Interviewer: What chemical problem does this site pose for a binder?

Designer: The target is a restriction endonuclease type IV Mrr domain-containing protein from Janthinobacterium. The site mixes hydrophobic side chains with charged residues and loop backbone, so a binder has to cover greasy surface without stranding polar groups away from water. The structures here are computed rather than measured, so every effect on binding is a prediction.

Interviewer: The target sequence is: MLVRCASQLFNAIRMRRLPEHRRRVGQSRAVLRAVRQFEGEGYAARCLAYLRSVDPLVFEEVVLSALEDAGLMVLRNQRYSGDGGIDGKVWLPGQGWYAVQSKRYGGHVNHHHVAAFGEAIRHLGFGAGLFLHTGRSGAAVYTHLTKSKVVLVSGASLVRLVLGRRAGEEGWS

The starting nanobody is: QVQLQESGGGLVQPGGSLRLSCAASGSISSFEALGWYRQPPGKQREWVATIFGNGFLLYADSVKGRFAISRDNAKNTVYLQMNDLKPEDTAVYYCNAFRNGRLSWGQGTQVTVSS

In silico complex, binder last:
């Protein structure tokens, strides 16, 4: 077993993922620039509609890039995992690593997807996770979450993350 | 190392409101995270809410829509507005602050929600 063997494997993995990963990250930044230029009444609704139209894999990178823009340490998933996959993880100061998964919806969030994420993060040894989505988080989904450490980010909270703090805006909450 | 002091706790009826304050001994403007935690009787300390350096807010699902975290950098103070309080919100509430790999905690303030 030689150092060159380990280096060759690392380079092969890196080369296989880098162009596609770099492209999606670049596209995510273009998406963020576009939505951050929205003006006038209804900009939040237009932001959500735009995010729903983005390629699903690019949307995953948008969420991770927005978390980085919030000043958080983000590790993007370098491979799409098998069982119950996560998009990456974010370090929440004072709490540790949260698994991250994001999904686009036009309506209410799919409870099965949230439950599957809750099981996946437990299996992977995460103490908590963020599930970010473009849909609505109805009361029923929160009932299922009482048994897991999944924090939902949707609606105004998702828009606030993606747009960041805007000049002249009222307090966020 | 910043020192943190909570205030505003007390006894309140279900459905009532309280505003907690966390005064810092120095500037809070450069902190990466400022947060509130609580320890219910006989239970482990649990996270409540965090405000991050850029203003992004994150809440535990159990308090979402009822609690609001905010900060006033000029006063070096973090707030937790608690509305529609429930008996399960009874706990000692702690604020904390994180910067440069260092985590500072306050002493805690008791909140009791009882009829």
């Amino acid at each position: 077993m030689l150092v060159r063997c380990a280096s060759q494997l690392f380079n092969a993995i890196r080369m296989r993922r880098l162009p596609e990963h770099r492209r999606r990250v670049g596209q995510s930044r273009a998406v963020l620039r576009a939505v951050r230029q929205f003006e006038g009444e209804g900009y939040a609704a237009r932001c959500l509609a735009y995010l729903r139209s983005v390629d699903p894999l690019v949307f995953e990178e948008v969420v991770l890039s927005a978390l980085e823009d919030a000043g958080l340490m983000v590790l993007r998933n370098q491979r799409y995992s098998g069982d119950g996959g996560i998009d990456g993880k974010v370090w929440l100061p004072g709490q540790g690593w949260y698994a991250v998964q994001s999904k686009r919806y036009g309506g209410h969030v799919n409870h099965h997807h949230v439950a599957a994420f809750g099981e996946a993060i437990r299996h992977l040894g995460f103490g908590a996770g963020l599930f970010l989505h473009t849909g609505r988080s109805g009361a029923a989904v929160y009932t299922h979450l009482t048994k897991s450490k999944v924090v939902l980010v949707s609606g105004a909270s998702l828009v606030r993350l993606v747009l960041g703090r805007r000049a002249g805006e009222e307090g966020w909450s | 190392q910043v020192q943190l002091q909570e205030s505003g706790g007390g006894l309140v009826q279900p459905g009532g409101s309280l505003r907690l304050s966390c005064a810092a001994s120095g500037s809070i403007s450069s902190f990466e995270a400022l947060g509130w935690y609580r320890q219910p009787p006989g239970k482990q300390r649990e996270w409540v809410a965090t405000i991050f350096g850029n203003g992004f807010l994150l809440y535990a699902d159990s308090v979402k829509g009822r609690f609001a975290i905010s900060r006033d950098n000029a006063k070096n103070t973090v707030y937790l507005q608690m509305n529609d309080l429930k008996p399960e919100d009874t706990a000692v509430y702690y604020c904390n602050a994180f910067r440069n790999g260092r985590l500072s905690w306050g002493q805690g303030t008791q909140v009791t929600v009882s009829s």

With each chain numbered sequentially, not by an antibody scheme, where do they meet?

Designer: In the binder's CDR2 loop, Phe52 lies against target Leu72, Leu92 and Pro93, and Phe56 against target Leu161. CDR1 and CDR3 also reach target Pro93, while framework residues Tyr37 and Trp47 meet target Gln95. This design is the current lead until a mutant improves on it, and only then do edits carry forward.

Interviewer: Should L57F/F98L be considered a downgrade from the current lead?

Designer: Yes, a predicted downgrade. In CDR2, Phe57 trades leucine's contact with target Trp172 for target Ser157 and Arg160, and binder Leu58 loses target Val151. In CDR3, Leu98 still meets target Pro93. An aromatic face may suit that proline better, but either edit could be responsible.

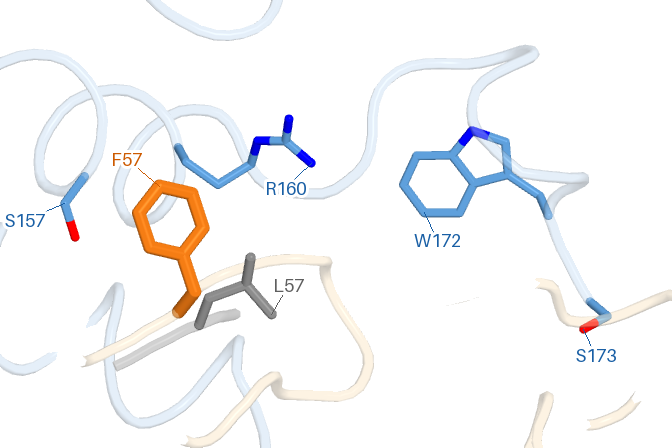
L57F near target Ser157, Arg160 and Trp172, with the old side chain gray, the new one orange and target residues blue. Dashes in these pictures mark polar contacts in a single prediction; the discussion ignores those that don't recur across predictions.

Interviewer: Does N54I/F98Y bind less well than the current lead?

Designer: No, it is predicted to bind better, and it becomes the current lead. In CDR2, Ile54 keeps asparagine's contact with target Ala70, adds a backbone hydrogen bond to it and reaches target Arg165. Tyr98 covers target Gly94 as well as Pro93, and binder Phe56 gains target Leu67 and Leu130. Fuller packing plausibly explains the pair's gain.

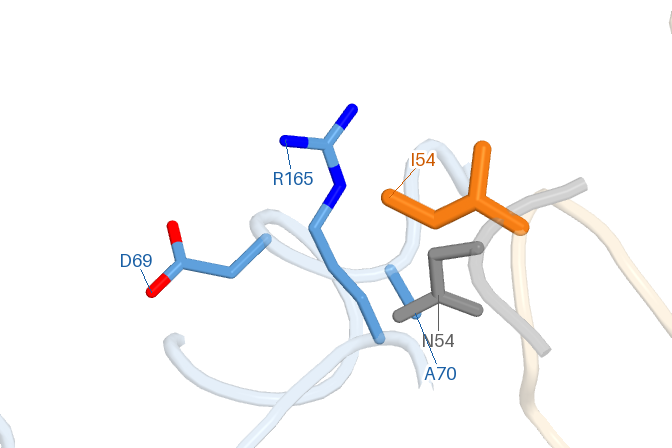
N54I beside target Asp69, Ala70 and Arg165.

Interviewer: Would G53Q/F56Y make the binder better?

Designer: Probably not; it looks far worse, with no reliable binding arrangement predicted. In the current lead's CDR2, Gly53 grazes target Ala70 and Leu72, and Phe56 sits among target leucines 67, 72, 92, 130 and 161. Burying a hydroxyl among them could be costly, though the glutamine may also contribute.

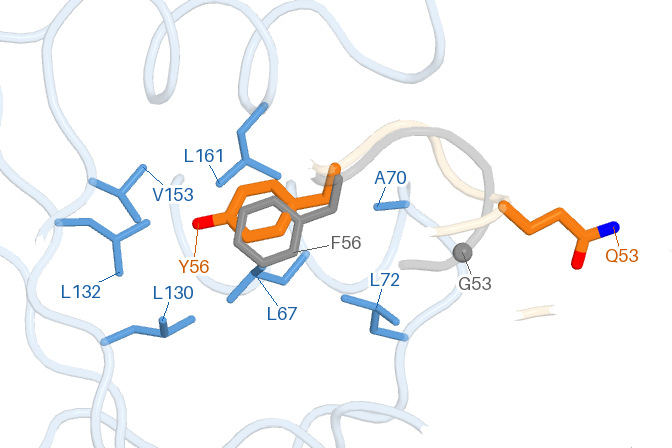
G53Q/F56Y laid onto the earlier pose, near target Leu67, Ala70, Leu72, Leu130 and Leu161.

Interviewer: If the current lead acquires F31I/F56W, which way would binding move?

Designer: Upward, the prediction says, so both edits stay. The binder shifts, and Trp56 rests against target Leu67, Val153, Arg160 and Leu161 while hydrogen bonding to target Ser157 and its backbone. Unlike phenylalanine, tryptophan has a hydrogen bond donor in its ring system, which may suit a greasy patch with a polar rim. Position 31 in CDR1 has no lasting contact before or after, although its effect is not isolated.

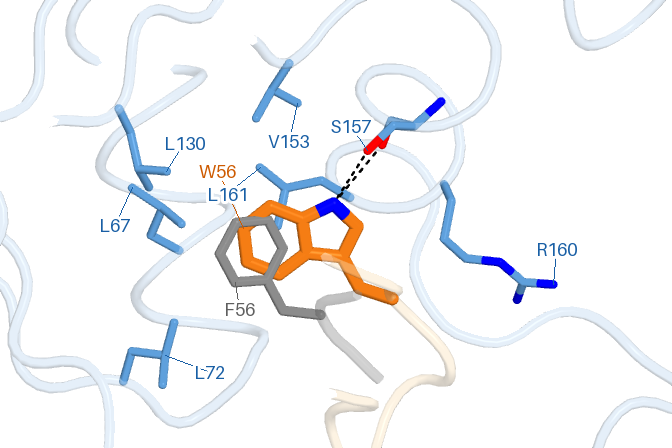
F56W among target Leu67, Val153, Ser157, Arg160 and Leu161.

Interviewer: Does S30T/A33S count as a downgrade?

Designer: No, it is essentially a lateral move in the prediction, and the current lead stands. In CDR1, neither serine nor threonine at 30 engages the target steadily, and Ser33 only brushes target Pro93, where alanine sits more snugly. A new hydrogen bond from binder Arg71 to the backbone of target Glu170 brings no evident net benefit.

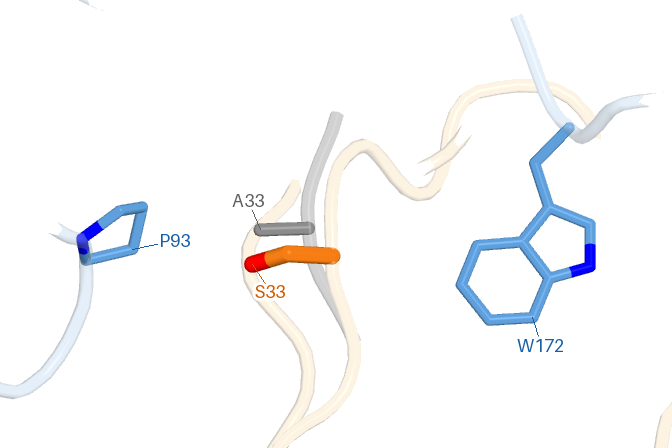
A33S near target Pro93 and Trp172.

Interviewer: Does E32I/A33S/G53R bind the target less well?

Designer: No, it is expected to bind better, and it takes over as the current lead. In CDR1, Ile32 meets target Gly71, whereas glutamate has no stable partner. Position 53 exchanges glycine's backbone hydrogen bond to target Arg165 for arginine's bonds to the backbone of target Gly171. Arg53 also lies against target Trp172, as binder Ile31 and Leu34 now do. Holding this loop may outweigh placing a positive charge near target Arg165. Ser33 again makes only glancing contact.

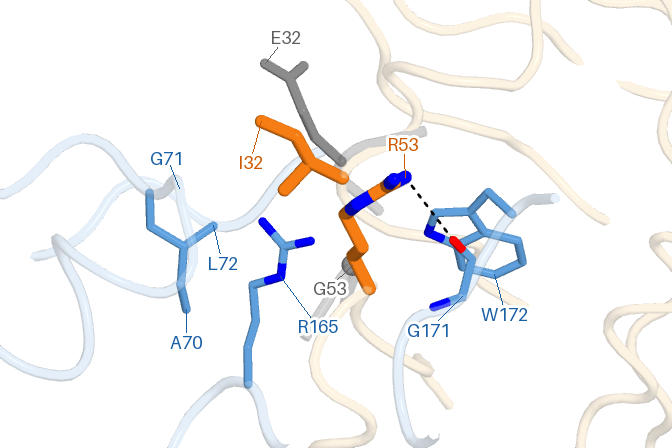
E32I/G53R near target Gly71, Arg165, Gly171 and Trp172.

Interviewer: Would I32L/F52Y/Y59K improve the binder?

Designer: Probably not; the prediction is much worse. Leu32 keeps target Gly71, but Tyr52 leaves target Leu72 for Leu92 and Pro93, and Lys59 in CDR2 loses tyrosine's faint contact with target Val151. The binder shifts, and its Tyr37 releases the target's Pro93 to Gln95 stretch. Tyr52 now hydrogen bonds to that proline's backbone, perhaps favoring a poorer fit.

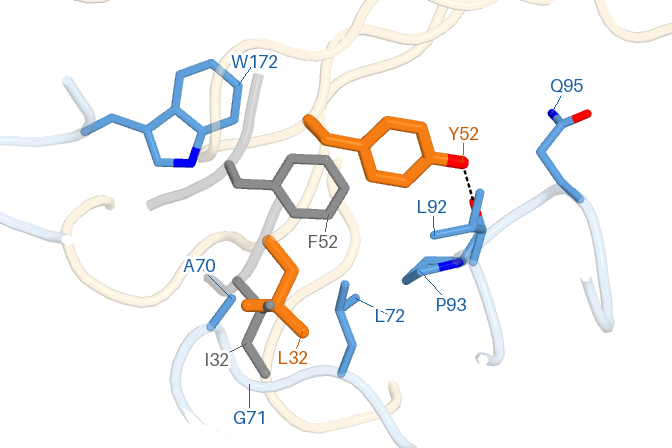
I32L/F52Y near target Gly71, Leu72, Leu92 and Pro93.

Interviewer: Suppose the current lead gains L34M/R99K. Where does binding go?

Designer: Probably nowhere; predicted binding stays flat, so neither edit is kept. Met34 in CDR1 lies against target Trp172 as leucine does, suggesting that either hydrophobic chain serves. Position 99 in CDR3 has no consistent contact as arginine or lysine.

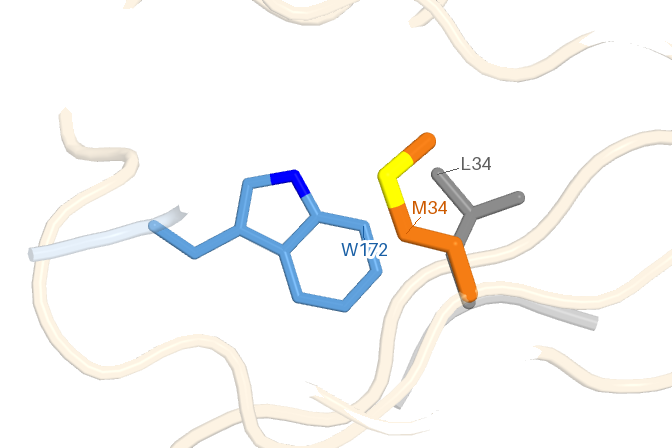
L34M beside target Trp172.

Interviewer: Is S33G/R53W a downgrade?

Designer: Yes, a large one by prediction. Trp53 touches target Ala70, Leu161 and Trp172 but lacks arginine's hydrogen bonds to target Gly171, and Gly33 no longer skims target Pro93. The binder moves, and its Tyr37 loses the bond to that proline's backbone. The added hydrophobic contact apparently cannot repay these losses.

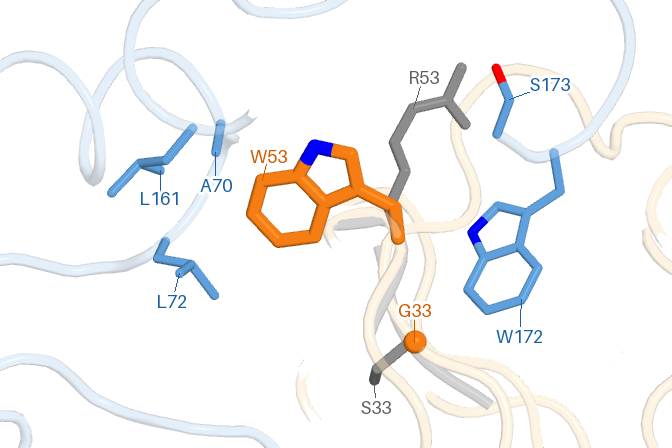
S33G/R53W, with the old binder laid onto the new pose, near target Ala70, Leu161 and Trp172.

Interviewer: Does I54N/W56F bind less well than the current lead?

Designer: Yes, less well, as modelled. Both edits restore starting residues. Asn54 keeps only target Gly164, giving up target Ala70, Leu161, Arg165 and a hydrogen bond to Arg160. Phe56 retains target Val153 and Leu161 but loses Leu67, Arg160 and the Ser157 bonds. That supports Ile54 and Trp56 as a pair.

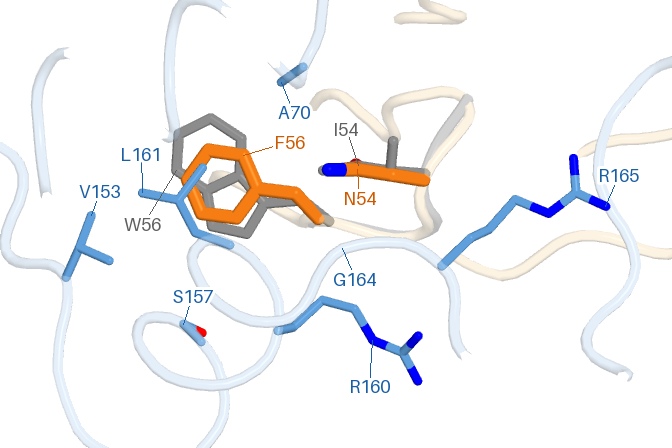
I54N/W56F near target Ala70, Val153, Ser157, Leu161 and Gly164.

Interviewer: Would I28P/S33R make a better binder?

Designer: Probably not; it looks far weaker in the prediction. Pro28 in CDR1 grazes target Trp172 as isoleucine does. Arg33 goes beyond serine's light touch, pressing on target Pro93 and bonding to the backbone of target Gly71. Yet the pose changes, separating binder Ile31 from target Trp172 and binder Tyr37 from target Gly94. The new charge or proline's rigidity could be responsible.

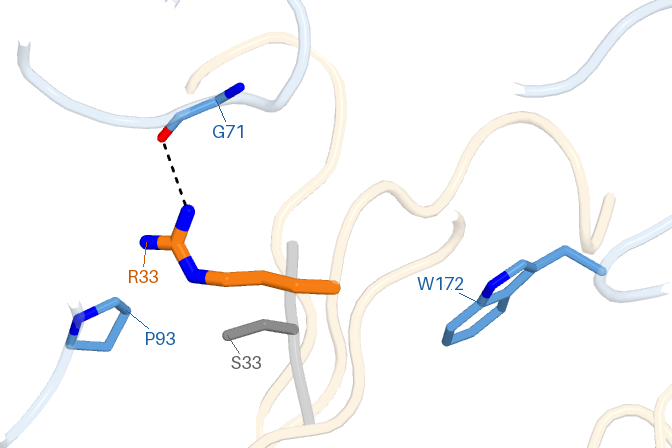
S33R near target Gly71, Pro93 and Trp172.

Interviewer: With S29I/Y98R, which direction would binding take?

Designer: Sharply downward, most likely, and the computed pose is too uncertain to read. In the current lead, Ser29 in CDR1 brushes target Trp172 and Tyr98 rests on target Pro93. Replacing that ring with a flexible, charged chain may remove useful packing, though Ile29 could share the blame.

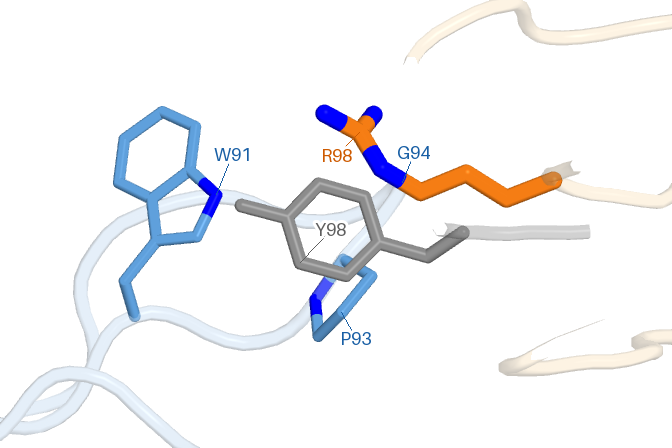
Y98R near target Trp91, Pro93 and Gly94.

Interviewer: Should we regard S29D/F52L as a downgrade?

Designer: Yes, a steep predicted one. Asp29 gains a salt bridge with target Arg165, but Leu52 only skims target Leu72, where phenylalanine makes solid contact. Binder Tyr37 also loses target Gln95 and its bond to target Pro93. The salt bridge seems unable to offset the looser fit.

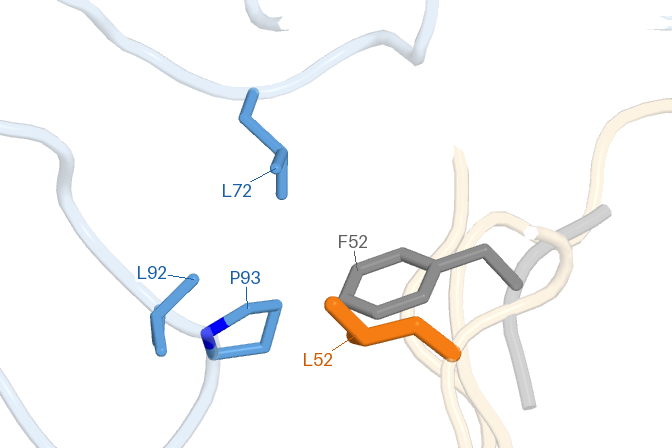
F52L near target Leu72, Leu92 and Pro93.

Interviewer: Does I31W/I51W/G55Y bind less well?

Designer: Yes, far less well, by prediction. Ile31 in CDR1 and Ile51 in CDR2 both touch target Trp172, and neither tryptophan keeps that contact, perhaps because of its bulk. Tyr55 engages target Arg160, which glycine hardly reaches, and bonds to the backbone of target Glu169 and Gly171. Meanwhile, binder Trp56 loses target Arg160 and its bond to the side chain of target Ser157.

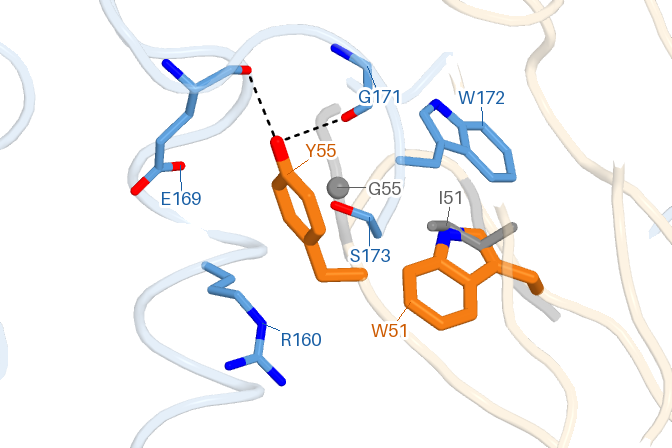
I51W/G55Y near target Arg160, Glu169, Gly171 and Trp172.

Interviewer: Would I31V/I51P be an improvement?

Designer: Probably not; its modelled binding is worse. Val31 still meets target Trp172 and adds a backbone hydrogen bond to it, but Pro51 scarcely reaches that ring, and binder Ile54 loses target Leu161. Proline may distort the start of CDR2, though its effect is not separated from valine's.

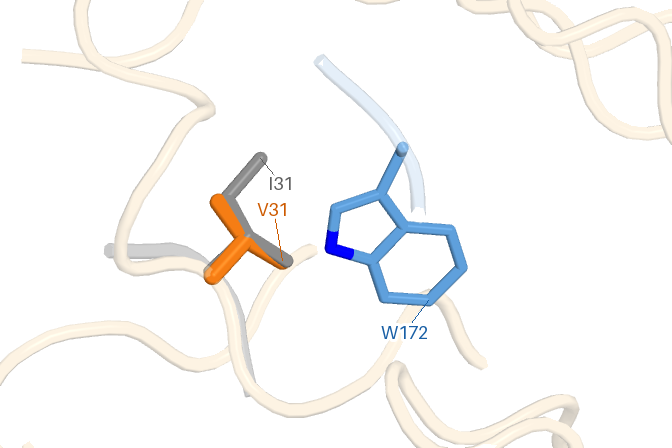
I31V beside target Trp172.

Interviewer: If the current lead takes on F52Y/R53S/N96Y, how would binding move?

Designer: Far downward, according to the prediction. Ser53 keeps target Trp172 but drops the bonds to target Gly171. Tyr52 abandons target Leu72 for Leu92 and Gln95 as the binder shifts. In CDR3, position 96 merely swaps a light touch on target Gly94 for one on Pro93. The CDR2 edits seem the likelier cause.

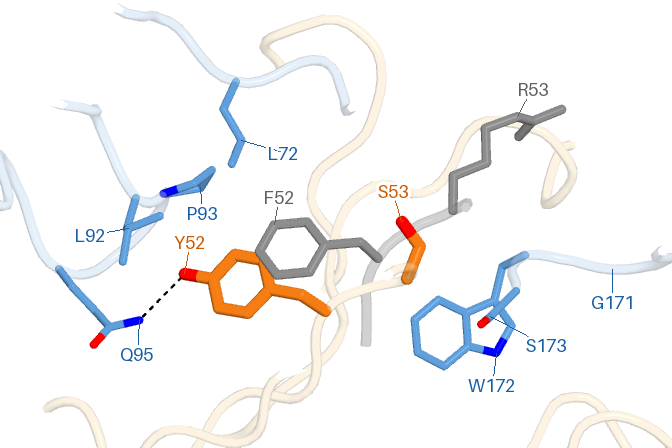
F52Y/R53S near target Leu72, Leu92, Gln95, Gly171 and Trp172.

Interviewer: Is I31T/S33F a step down from the current lead?

Designer: No, it is a predicted sideways step and is not kept. Thr31 has less contact with target Trp172 than isoleucine, while Phe33 covers target Pro93 better than serine. Binder Tyr37 loses its bond to that proline's backbone, so gains and losses may cancel.

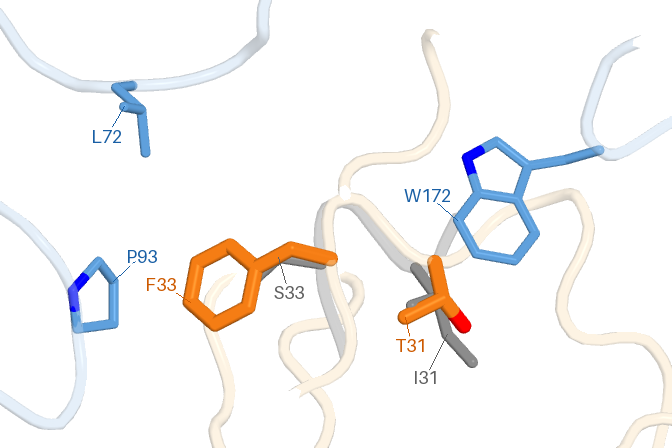
I31T/S33F near target Leu72, Pro93 and Trp172.

Interviewer: Which design comes out best overall?

Designer: The one carrying F31I/E32I/A33S/G53R/N54I/F56W/F98Y. It is predicted to bind far better than the start, with a confidently modelled interface. Its sequence is: QVQLQESGGGLVQPGGSLRLSCAASGSISSIISLGWYRQPPGKQREWVATIFRIGWLLYADSVKGRFAISRDNAKNTVYLQMNDLKPEDTAVYYCNAYRNGRLSWGQGTQVTVSS

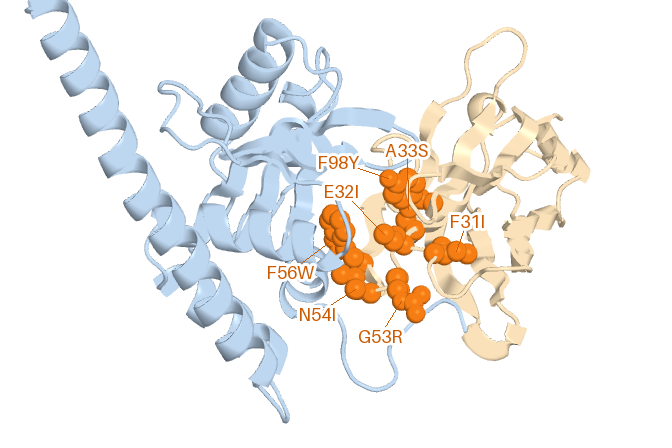
The final complex, with the target pale blue, the binder pale orange and side chains that differ from the start as orange spheres.

Interviewer: What does this target want from a binder?

Designer: The predictions favor an interface centered on CDR2, although no edit appears alone. Phe52 offers a ring without a hydroxyl to target Leu72. Hydrophobic Ile54 and Trp56 cover target Leu161, with the tryptophan also bonding to target Ser157. Arg53 supplies a long chain that bonds to the backbone of target Gly171, while aliphatic Ile31, Leu34 and Ile51 gather around target Trp172 and Ile32 meets target Gly71. Aromatic Tyr37 and Tyr98 hold the target's Pro93 loop.

On the binder, the predictions argue against tyrosine or leucine at 52, glutamine, tryptophan or serine at 53, tryptophan or proline at 51, and losing the ring at 98. Position 33 tolerates alanine, serine or phenylalanine, whereas mutants with glycine or arginine there fare badly. Above all, they discourage gaining a new hydrogen bond or salt bridge at the cost of established packing.